Mutating a minibinder against UreE

The target is the urease accessory protein UreE from Sphingobacterium.

Target sequence: MLQVTDDNLALASAGLQEEQFCIEWFEAGRSLIKRKTVQGTALHLQRRNGKYLTDGQIIYQDADRYVRISTLPCTCMVLTAEDPAVIGDFCYDVGNRHLPVFCVGENAFGVAYDARLYEALASKFGAHLRLEKIKLLPHQALLYF

Starting binder sequence: MNLEFVLKIFEFLIESFKVPEKKREKVEELLEDVADDLKDDGKDFVTKEEFEKLMREFEKILK

Predicted structure:
Amino acid sequence: MLQVTDDNLALASAGLQEEQFCIEWFEAGRSLIKRKTVQGTALHLQRRNGKYLTDGQIIYQDADRYVRISTLPCTCMVLTAEDPAVIGDFCYDVGNRHLPVFCVGENAFGVAYDARLYEALASKFGAHLRLEKIKLLPHQALLYF
Amino acid sequence: MNLEFVLKIFEFLIESFKVPEKKREKVEELLEDVADDLKDDGKDFVTKEEFEKLMREFEKILK
């Protein structure tokens, strides 16, 4: 079992075996995560640097291997519109519900899937809204709660 | 909705629609006026009606 912090290390050498420490998007701000890597290494990750965990961050390295954070994709409701009023209305509506809105592409804005929210948003935004699997990353959010 | 979140939405809209620098100044003035009005009213939140008015003014600036 490894005890690690939220450092972001540079690879010391080529050829080391990569292990993946998977997180959900909403876990990027969690102070402690106790989980096995995909390869089976038990790891206790403690955040100490005041920053969110990022996809691709290397949190551990030794002579044999390194451990990289992998943010899992999730189903997202994605709004695409060319009219700024539609985008603004969407961002206001989702933000007023205290949910983060993410910039996920050119004129494309996402929020994590929830069935009840989807019913409301689909009714209001219609063809502007689609479902897509996306990695939601803290730097893409307007405000991250 | 608090003012900070509204400002973030507009920063995002400015970048997404590549608003020219000259028009950005007009948008900034609009947002400053809203911030001043909220301060005069003693509140830090923007109602849906106020936000919709902001969006209409923003669209006028884009034209």

All structures and binding effects described here come from computed predictions, not measurements.

Problem: Would the K48W+F51V+E59Y design be a stronger or a weaker candidate for binding the target?

Solution: Far weaker, the prediction suggests. In the starting binder's helix 3, K48 forms a salt bridge with target D89, F51 lies against target G88 and Y92, and E59 sits near target D83. The mutant cannot be placed reliably, so contacts cannot apportion the blame. The start remains the parent sequence.

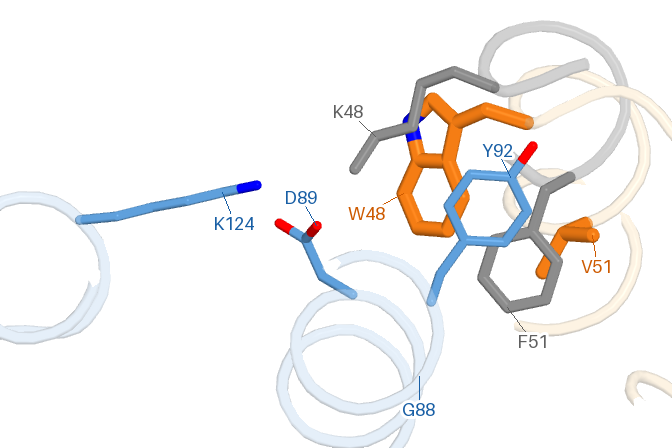
K48W+F51V beside target G88, D89, Y92 and K124, with old side chains gray, new ones orange and target residues blue. Dashes in these pictures mark polar contacts in a single prediction; some don't hold up in repeat predictions, and the text doesn't count them.

Problem: Does S16L leave predicted binding intact?

Solution: Yes, and it improves it. In helix 1, serine only grazes target N107 and F109, whereas leucine rests against F109. The larger nonpolar side chain probably covers that ring better. S16L joins the parent sequence.

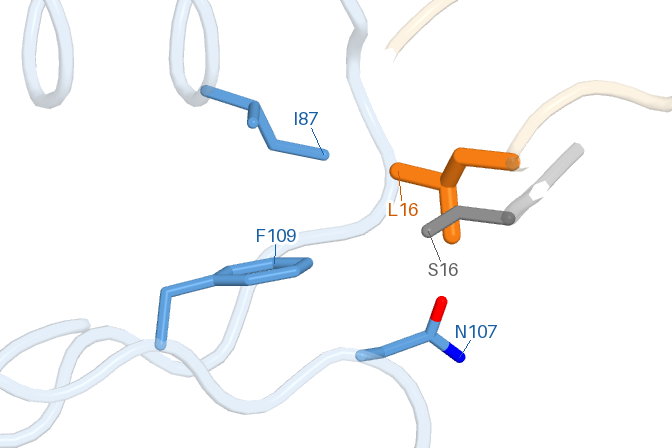
S16L beside target I87, N107 and F109.

Problem: Sort F5D+T47N into one of three bins: stronger binder, weaker binder, or no change.

Solution: Stronger binder, as modelled. F5 in helix 1 contacts target G95, L143 and Y144, while aspartate merely brushes L143. Binder loop residue 47 skims target Y92 before and after. These contacts do not explain the gain, and neither mutation is tested alone. Both are carried forward.

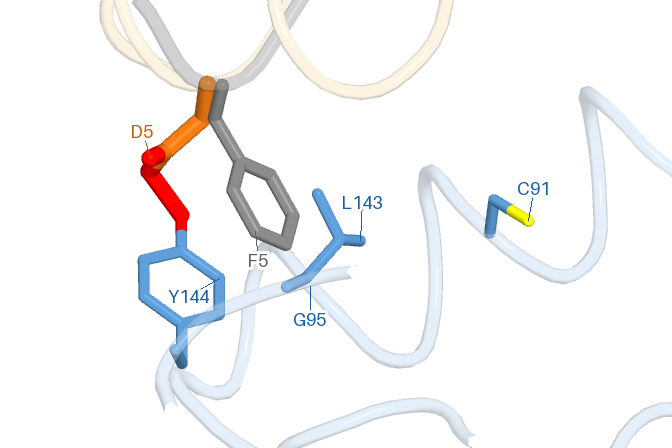
F5D beside target C91, G95, L143 and Y144.

Problem: What is the expected binding outcome of M1F+L16R+E59K?

Solution: Probably diminished binding. At the binder's N terminus, F1 gains target C91 and L143 but loses a backbone hydrogen bond to N96. R16 trades packing against target I87 and F109 for hydrogen bonds to N107 and the E106 backbone. K59 forms a salt bridge with target D83. The new polar contacts may not repay the lost leucine packing, and the parent sequence stays.

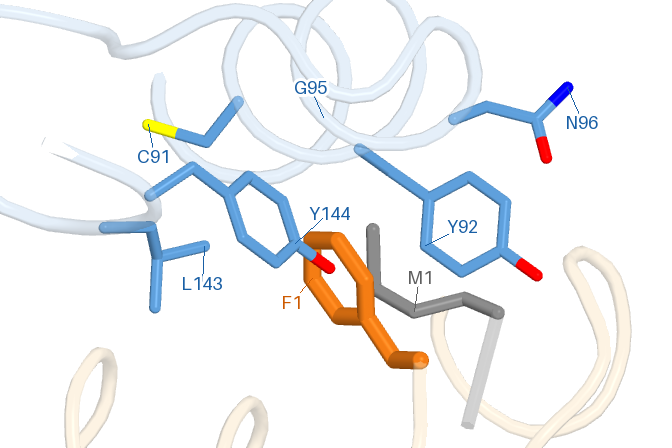
M1F beside target C91, Y92, G95, N96 and L143.

Problem: Evaluate how E59M affects this binder compared with the parent sequence.

Solution: It is predicted to outperform the parent. Glutamate puts a negative charge near target D83, while methionine lies against target P84 and A85. Relief of repulsion and added nonpolar contact plausibly both help. E59M is kept.

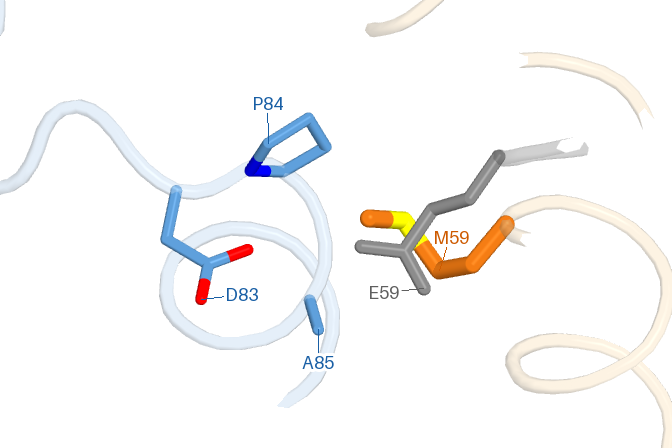
E59M beside target D83, P84 and A85.

Problem: Up, down, or flat: predicted binding after K48Q?

Solution: Flat. Glutamine gives up lysine's salt bridges to target D89 and D93, but removes a like charge near target K124 and keeps the packing and backbone hydrogen bond with Y92. The charge effects may cancel, or may simply be small. The parent sequence keeps K48.

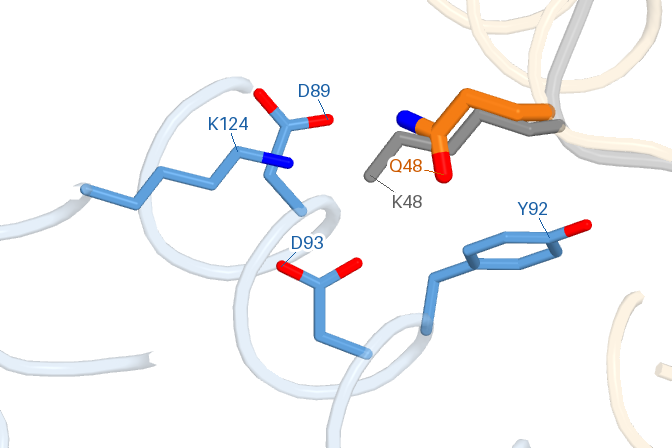
K48Q beside target D89, Y92, D93 and K124.

Problem: Would I9M+F12W make a stronger or a weaker candidate?

Solution: Much weaker, by prediction. In helix 1, I9 touches target C91, Y92 and L143, of which methionine keeps only C91. W12 retains target L142 but loses F109. Helix 1 seems to fit less closely, though either mutation could be responsible. Neither is kept.

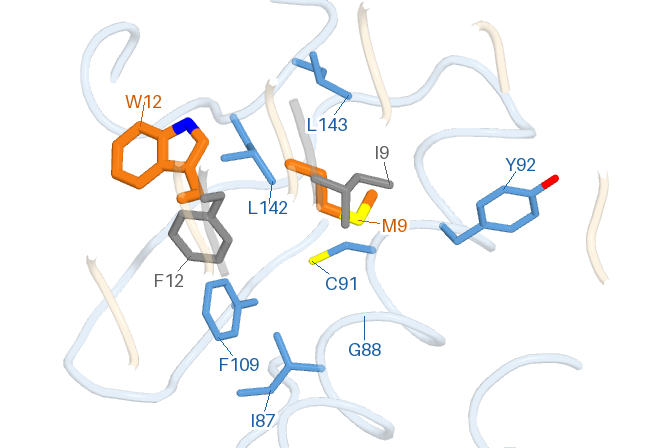
I9M+F12W beside target C91, Y92, F109, L142 and L143.

Problem: Does M59F leave binding intact in the model?

Solution: No, it severely impairs predicted binding. Methionine fits against target P84 and A85, but with phenylalanine no dependable complex emerges. A rigid ring may not fit where a flexible chain does, so being hydrophobic appears insufficient here. M59 stays.

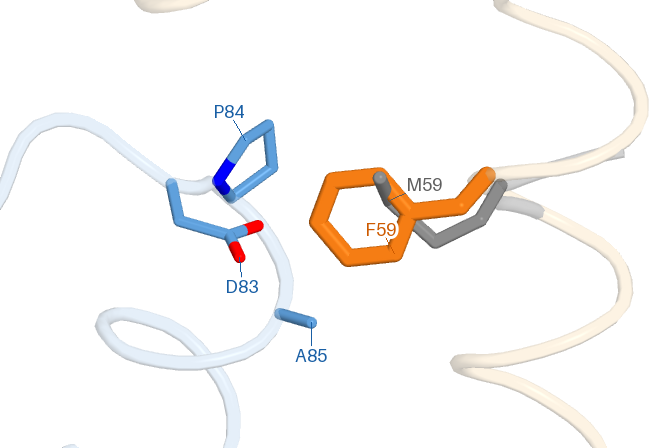
M59F overlaid on the parent's pose, beside target D83, P84 and A85.

Problem: Which bin suits K48D+F51L: stronger binder, weaker binder, or no change?

Solution: Weaker binder, by a wide computed margin, and its placement is uncertain. Aspartate would bring negative charge toward target D89 and D93, lysine's former partners, and leucine removes the ring lying against target G88 and Y92. Either could hurt, and both are dropped.

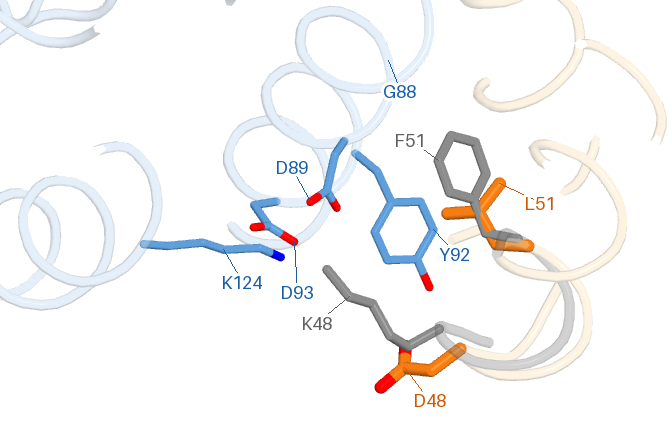
K48D+F51L overlaid on the parent's pose, beside target G88, D89, Y92 and D93.

Problem: What binding outcome is expected from F51Y?

Solution: Probably unchanged binding. Tyrosine keeps a ring against target Y92 and adds hydrogen bonds to target D89 and the backbone of G88 and D89. Meanwhile, binder K48 loses its salt bridge to D89, and binder D5 loses contacts it makes with target Y144 in the current parent. Gains and losses may balance, and F51 stays.

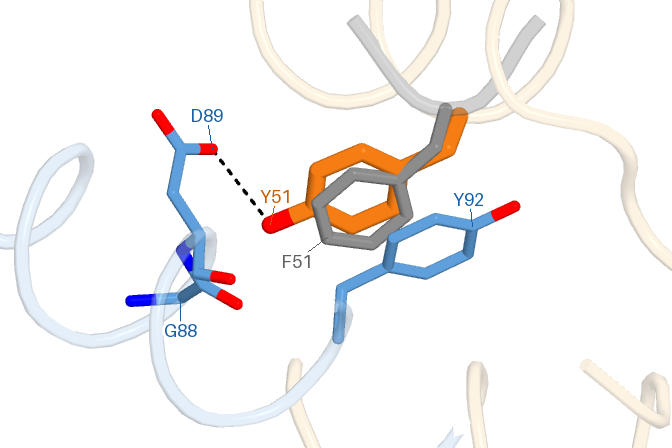
F51Y beside target G88, D89 and Y92.

Problem: Evaluate I9Y+F51L against the parent sequence.

Solution: It is predicted to underperform badly, with no trustworthy bound arrangement. Tyrosine may crowd the space I9 fills among target C91, Y92 and L143, but losing the ring at binder position 51 could be enough by itself. The parent sequence stands.

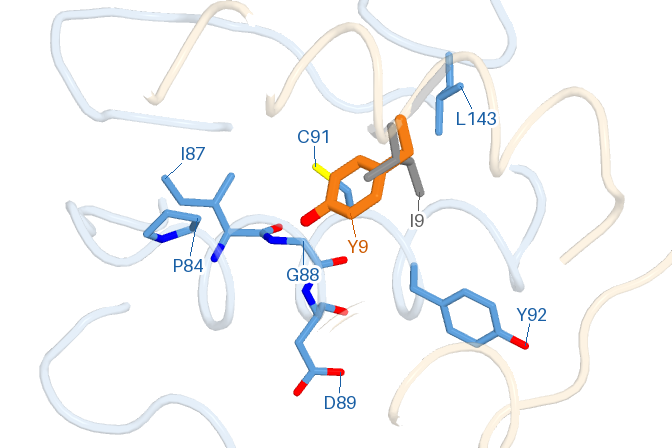
I9Y overlaid on the parent's pose, beside target G88, C91, Y92 and L143.

Problem: Up, down, or flat: computed binding after I9M+F12Y?

Solution: Down, sharply. Of isoleucine's three target partners, M9 keeps just a faint contact with C91. Y12 holds target L142 but loses F109, and binder L13 loses target I87. This resembles I9M+F12W, though the shared I9M prevents blaming the larger side chains at 12. Neither mutation is kept.

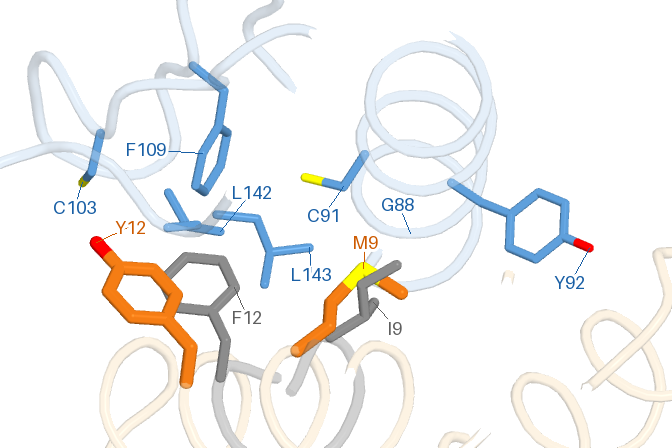
I9M+F12Y beside target C91, Y92, F109, L142 and L143.

Problem: Would the K8R+F12H+F51Y design be a stronger or a weaker candidate?

Solution: Stronger, it seems from the model. Binder residue 8 moves from target L143 to L142. H12 preserves phenylalanine's contacts with target F109 and L142, and Y51 again adds hydrogen bonds to target G88 and D89. Since F51Y alone is about neutral, the gain presumably involves the helix 1 mutations or the combination. All three enter the parent sequence.

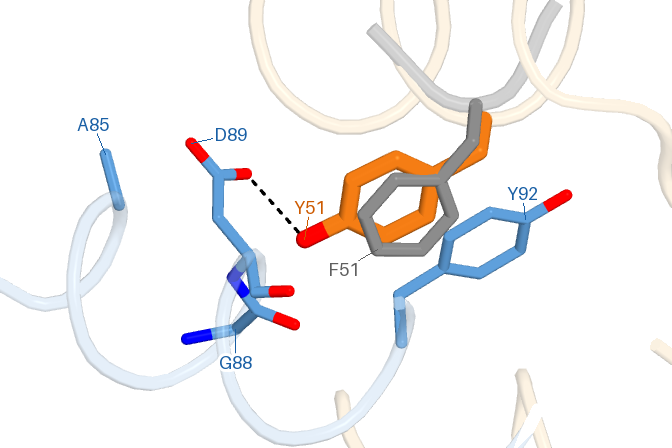
F51Y beside target A85, G88, D89 and Y92.

Problem: Does L16M+Y51F+L62Q leave predicted binding intact?

Solution: No, it impairs it greatly, and the binder shifts on the target. Its residue 16 leaves target E106 and F109 for C103, H139 and Q140. F51 lacks tyrosine's hydrogen bonds, and Q62 in helix 3 loses leucine's slight touch on target P84. The shift cannot be traced to one mutation, and none is kept.

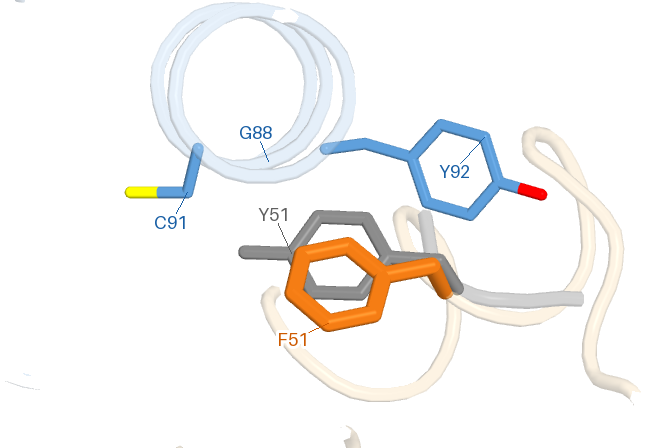
Y51F, with the parent overlaid on the new pose, beside target G88, C91 and Y92.

Problem: Sort H12N into stronger binder, weaker binder, or no change.

Solution: Weaker binder, as predicted. Asparagine still reaches target L142 but loses histidine's contact with F109. A compact ring probably spans these two hydrophobic residues better than a short amide does. H12 stays.

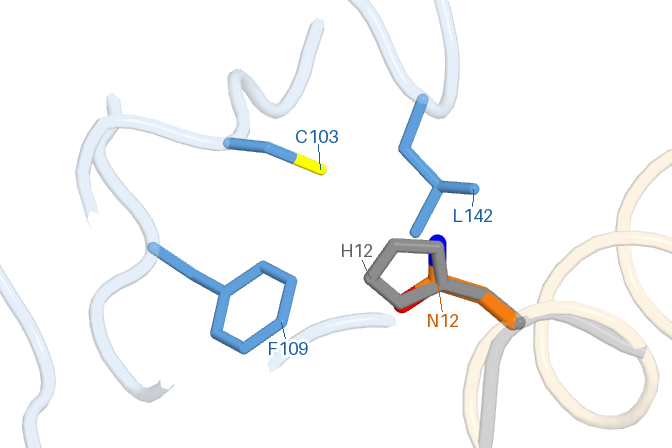
H12N beside target C103, F109 and L142.

Problem: What is the expected binding outcome of D5E+L16A+Y51L?

Solution: Probably much diminished binding. The model settles on no reliable complex, leaving only the old contacts as clues. Glutamate lengthens a side chain lying against target L143 and F145, alanine shortens the one reaching target F109, and leucine removes the ring and hydroxyl beside target Y92 and D89. The design is set aside.

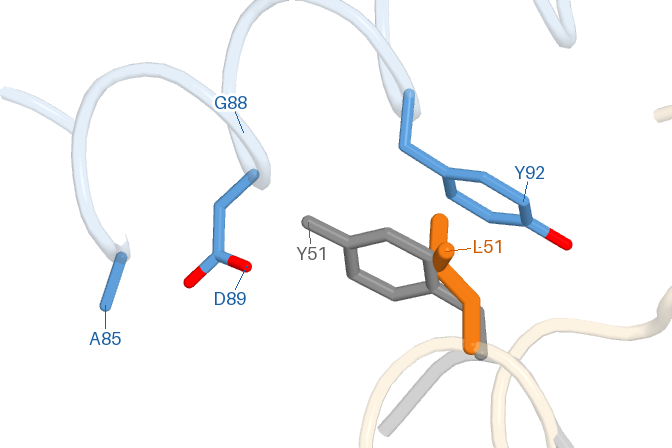
Y51L overlaid on the parent's pose, beside target A85, G88, D89 and Y92.

Problem: Evaluate Y51L alone against the parent sequence.

Solution: It is predicted to fall far short, with no well-defined placement. Lost hydrogen bonds are unlikely to be the whole reason, because phenylalanine also lacks them and earlier matches tyrosine. More likely, a flat ring suits the surface formed by target Y92 and G88, which has no side chain, better than branched leucine does. This may also account for the other designs carrying L51. Y51 stays.

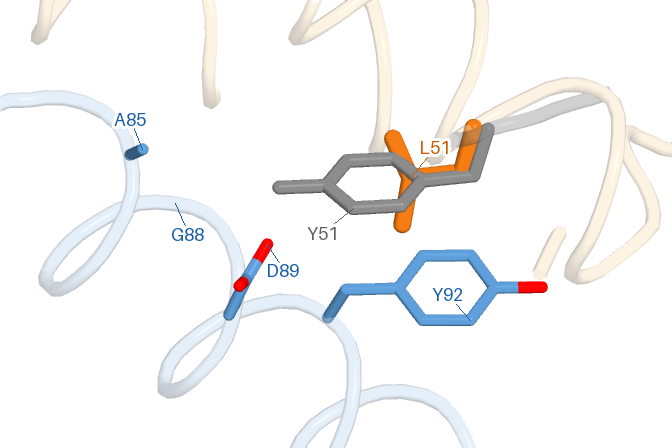
Y51L on the parent's pose, with target A85, G88, D89 and Y92.

Problem: Up, down, or flat: modelled binding after H12W+N47L+Y51I?

Solution: Far down, and the new contacts are too uncertain to read. In the parent, H12 spans target F109 and L142, N47 makes a backbone hydrogen bond with target Y92, and Y51 lies against that same residue. Losing the ring at 51 is a plausible cause, though the other mutations may contribute. None is kept.

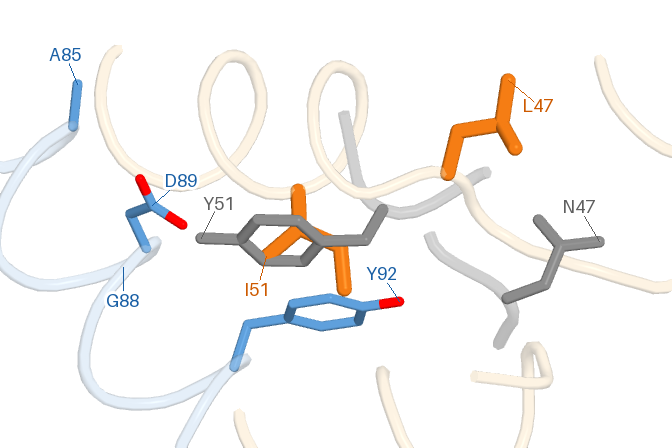
Y51I+N47L beside target A85, G88, D89 and Y92.

The best design overall is the start with F5D+K8R+F12H+S16L+T47N+F51Y+E59M. It is predicted to bind far better than the start, and its interface is modelled with confidence.

Final sequence: MNLEDVLRIFEHLIELFKVPEKKREKVEELLEDVADDLKDDGKDFVNKEEYEKLMREFMKILK

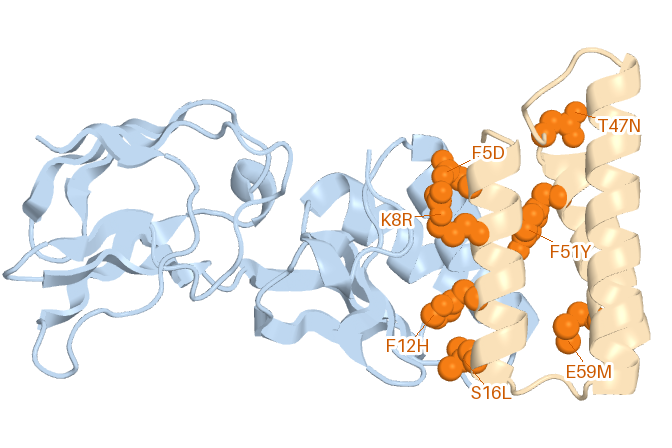
The whole final complex, with the target pale blue, the binder pale orange and side chains that differ from the start as orange spheres.

The predictions favor a binder that covers the target's P84 to N96 helix and the nearby F109, L142 and L143 with closely fitting, mostly nonpolar side chains. In binder helix 3, they favor an aromatic ring at 51, phenylalanine or tyrosine, against target Y92, and flexible methionine at 59 against target P84 and A85. Position 48 accepts lysine or glutamine, and in the final model binder residues 46 to 48 make backbone hydrogen bonds with target Y92.

In binder helix 1, they favor leucine at 16 against target F109, and a compact ring at 12, histidine or phenylalanine, spanning target F109 and L142. Isoleucine at 9 is the safest choice beside target C91 and L143, although it is never changed alone. Binder L13 and F17 cover target P84 and I87 but go untested, and position 5 does not appear to need a ring.

The clearest choices to avoid, according to the predictions, are leucine at 51, phenylalanine at 59 and, less severely, asparagine at 12. Valine or isoleucine at 51, larger aromatics at 12 and aspartate at 48 are suspect, but appear only alongside other mutations. Extra hydrogen bonds or salt bridges do not by themselves ensure better predicted binding.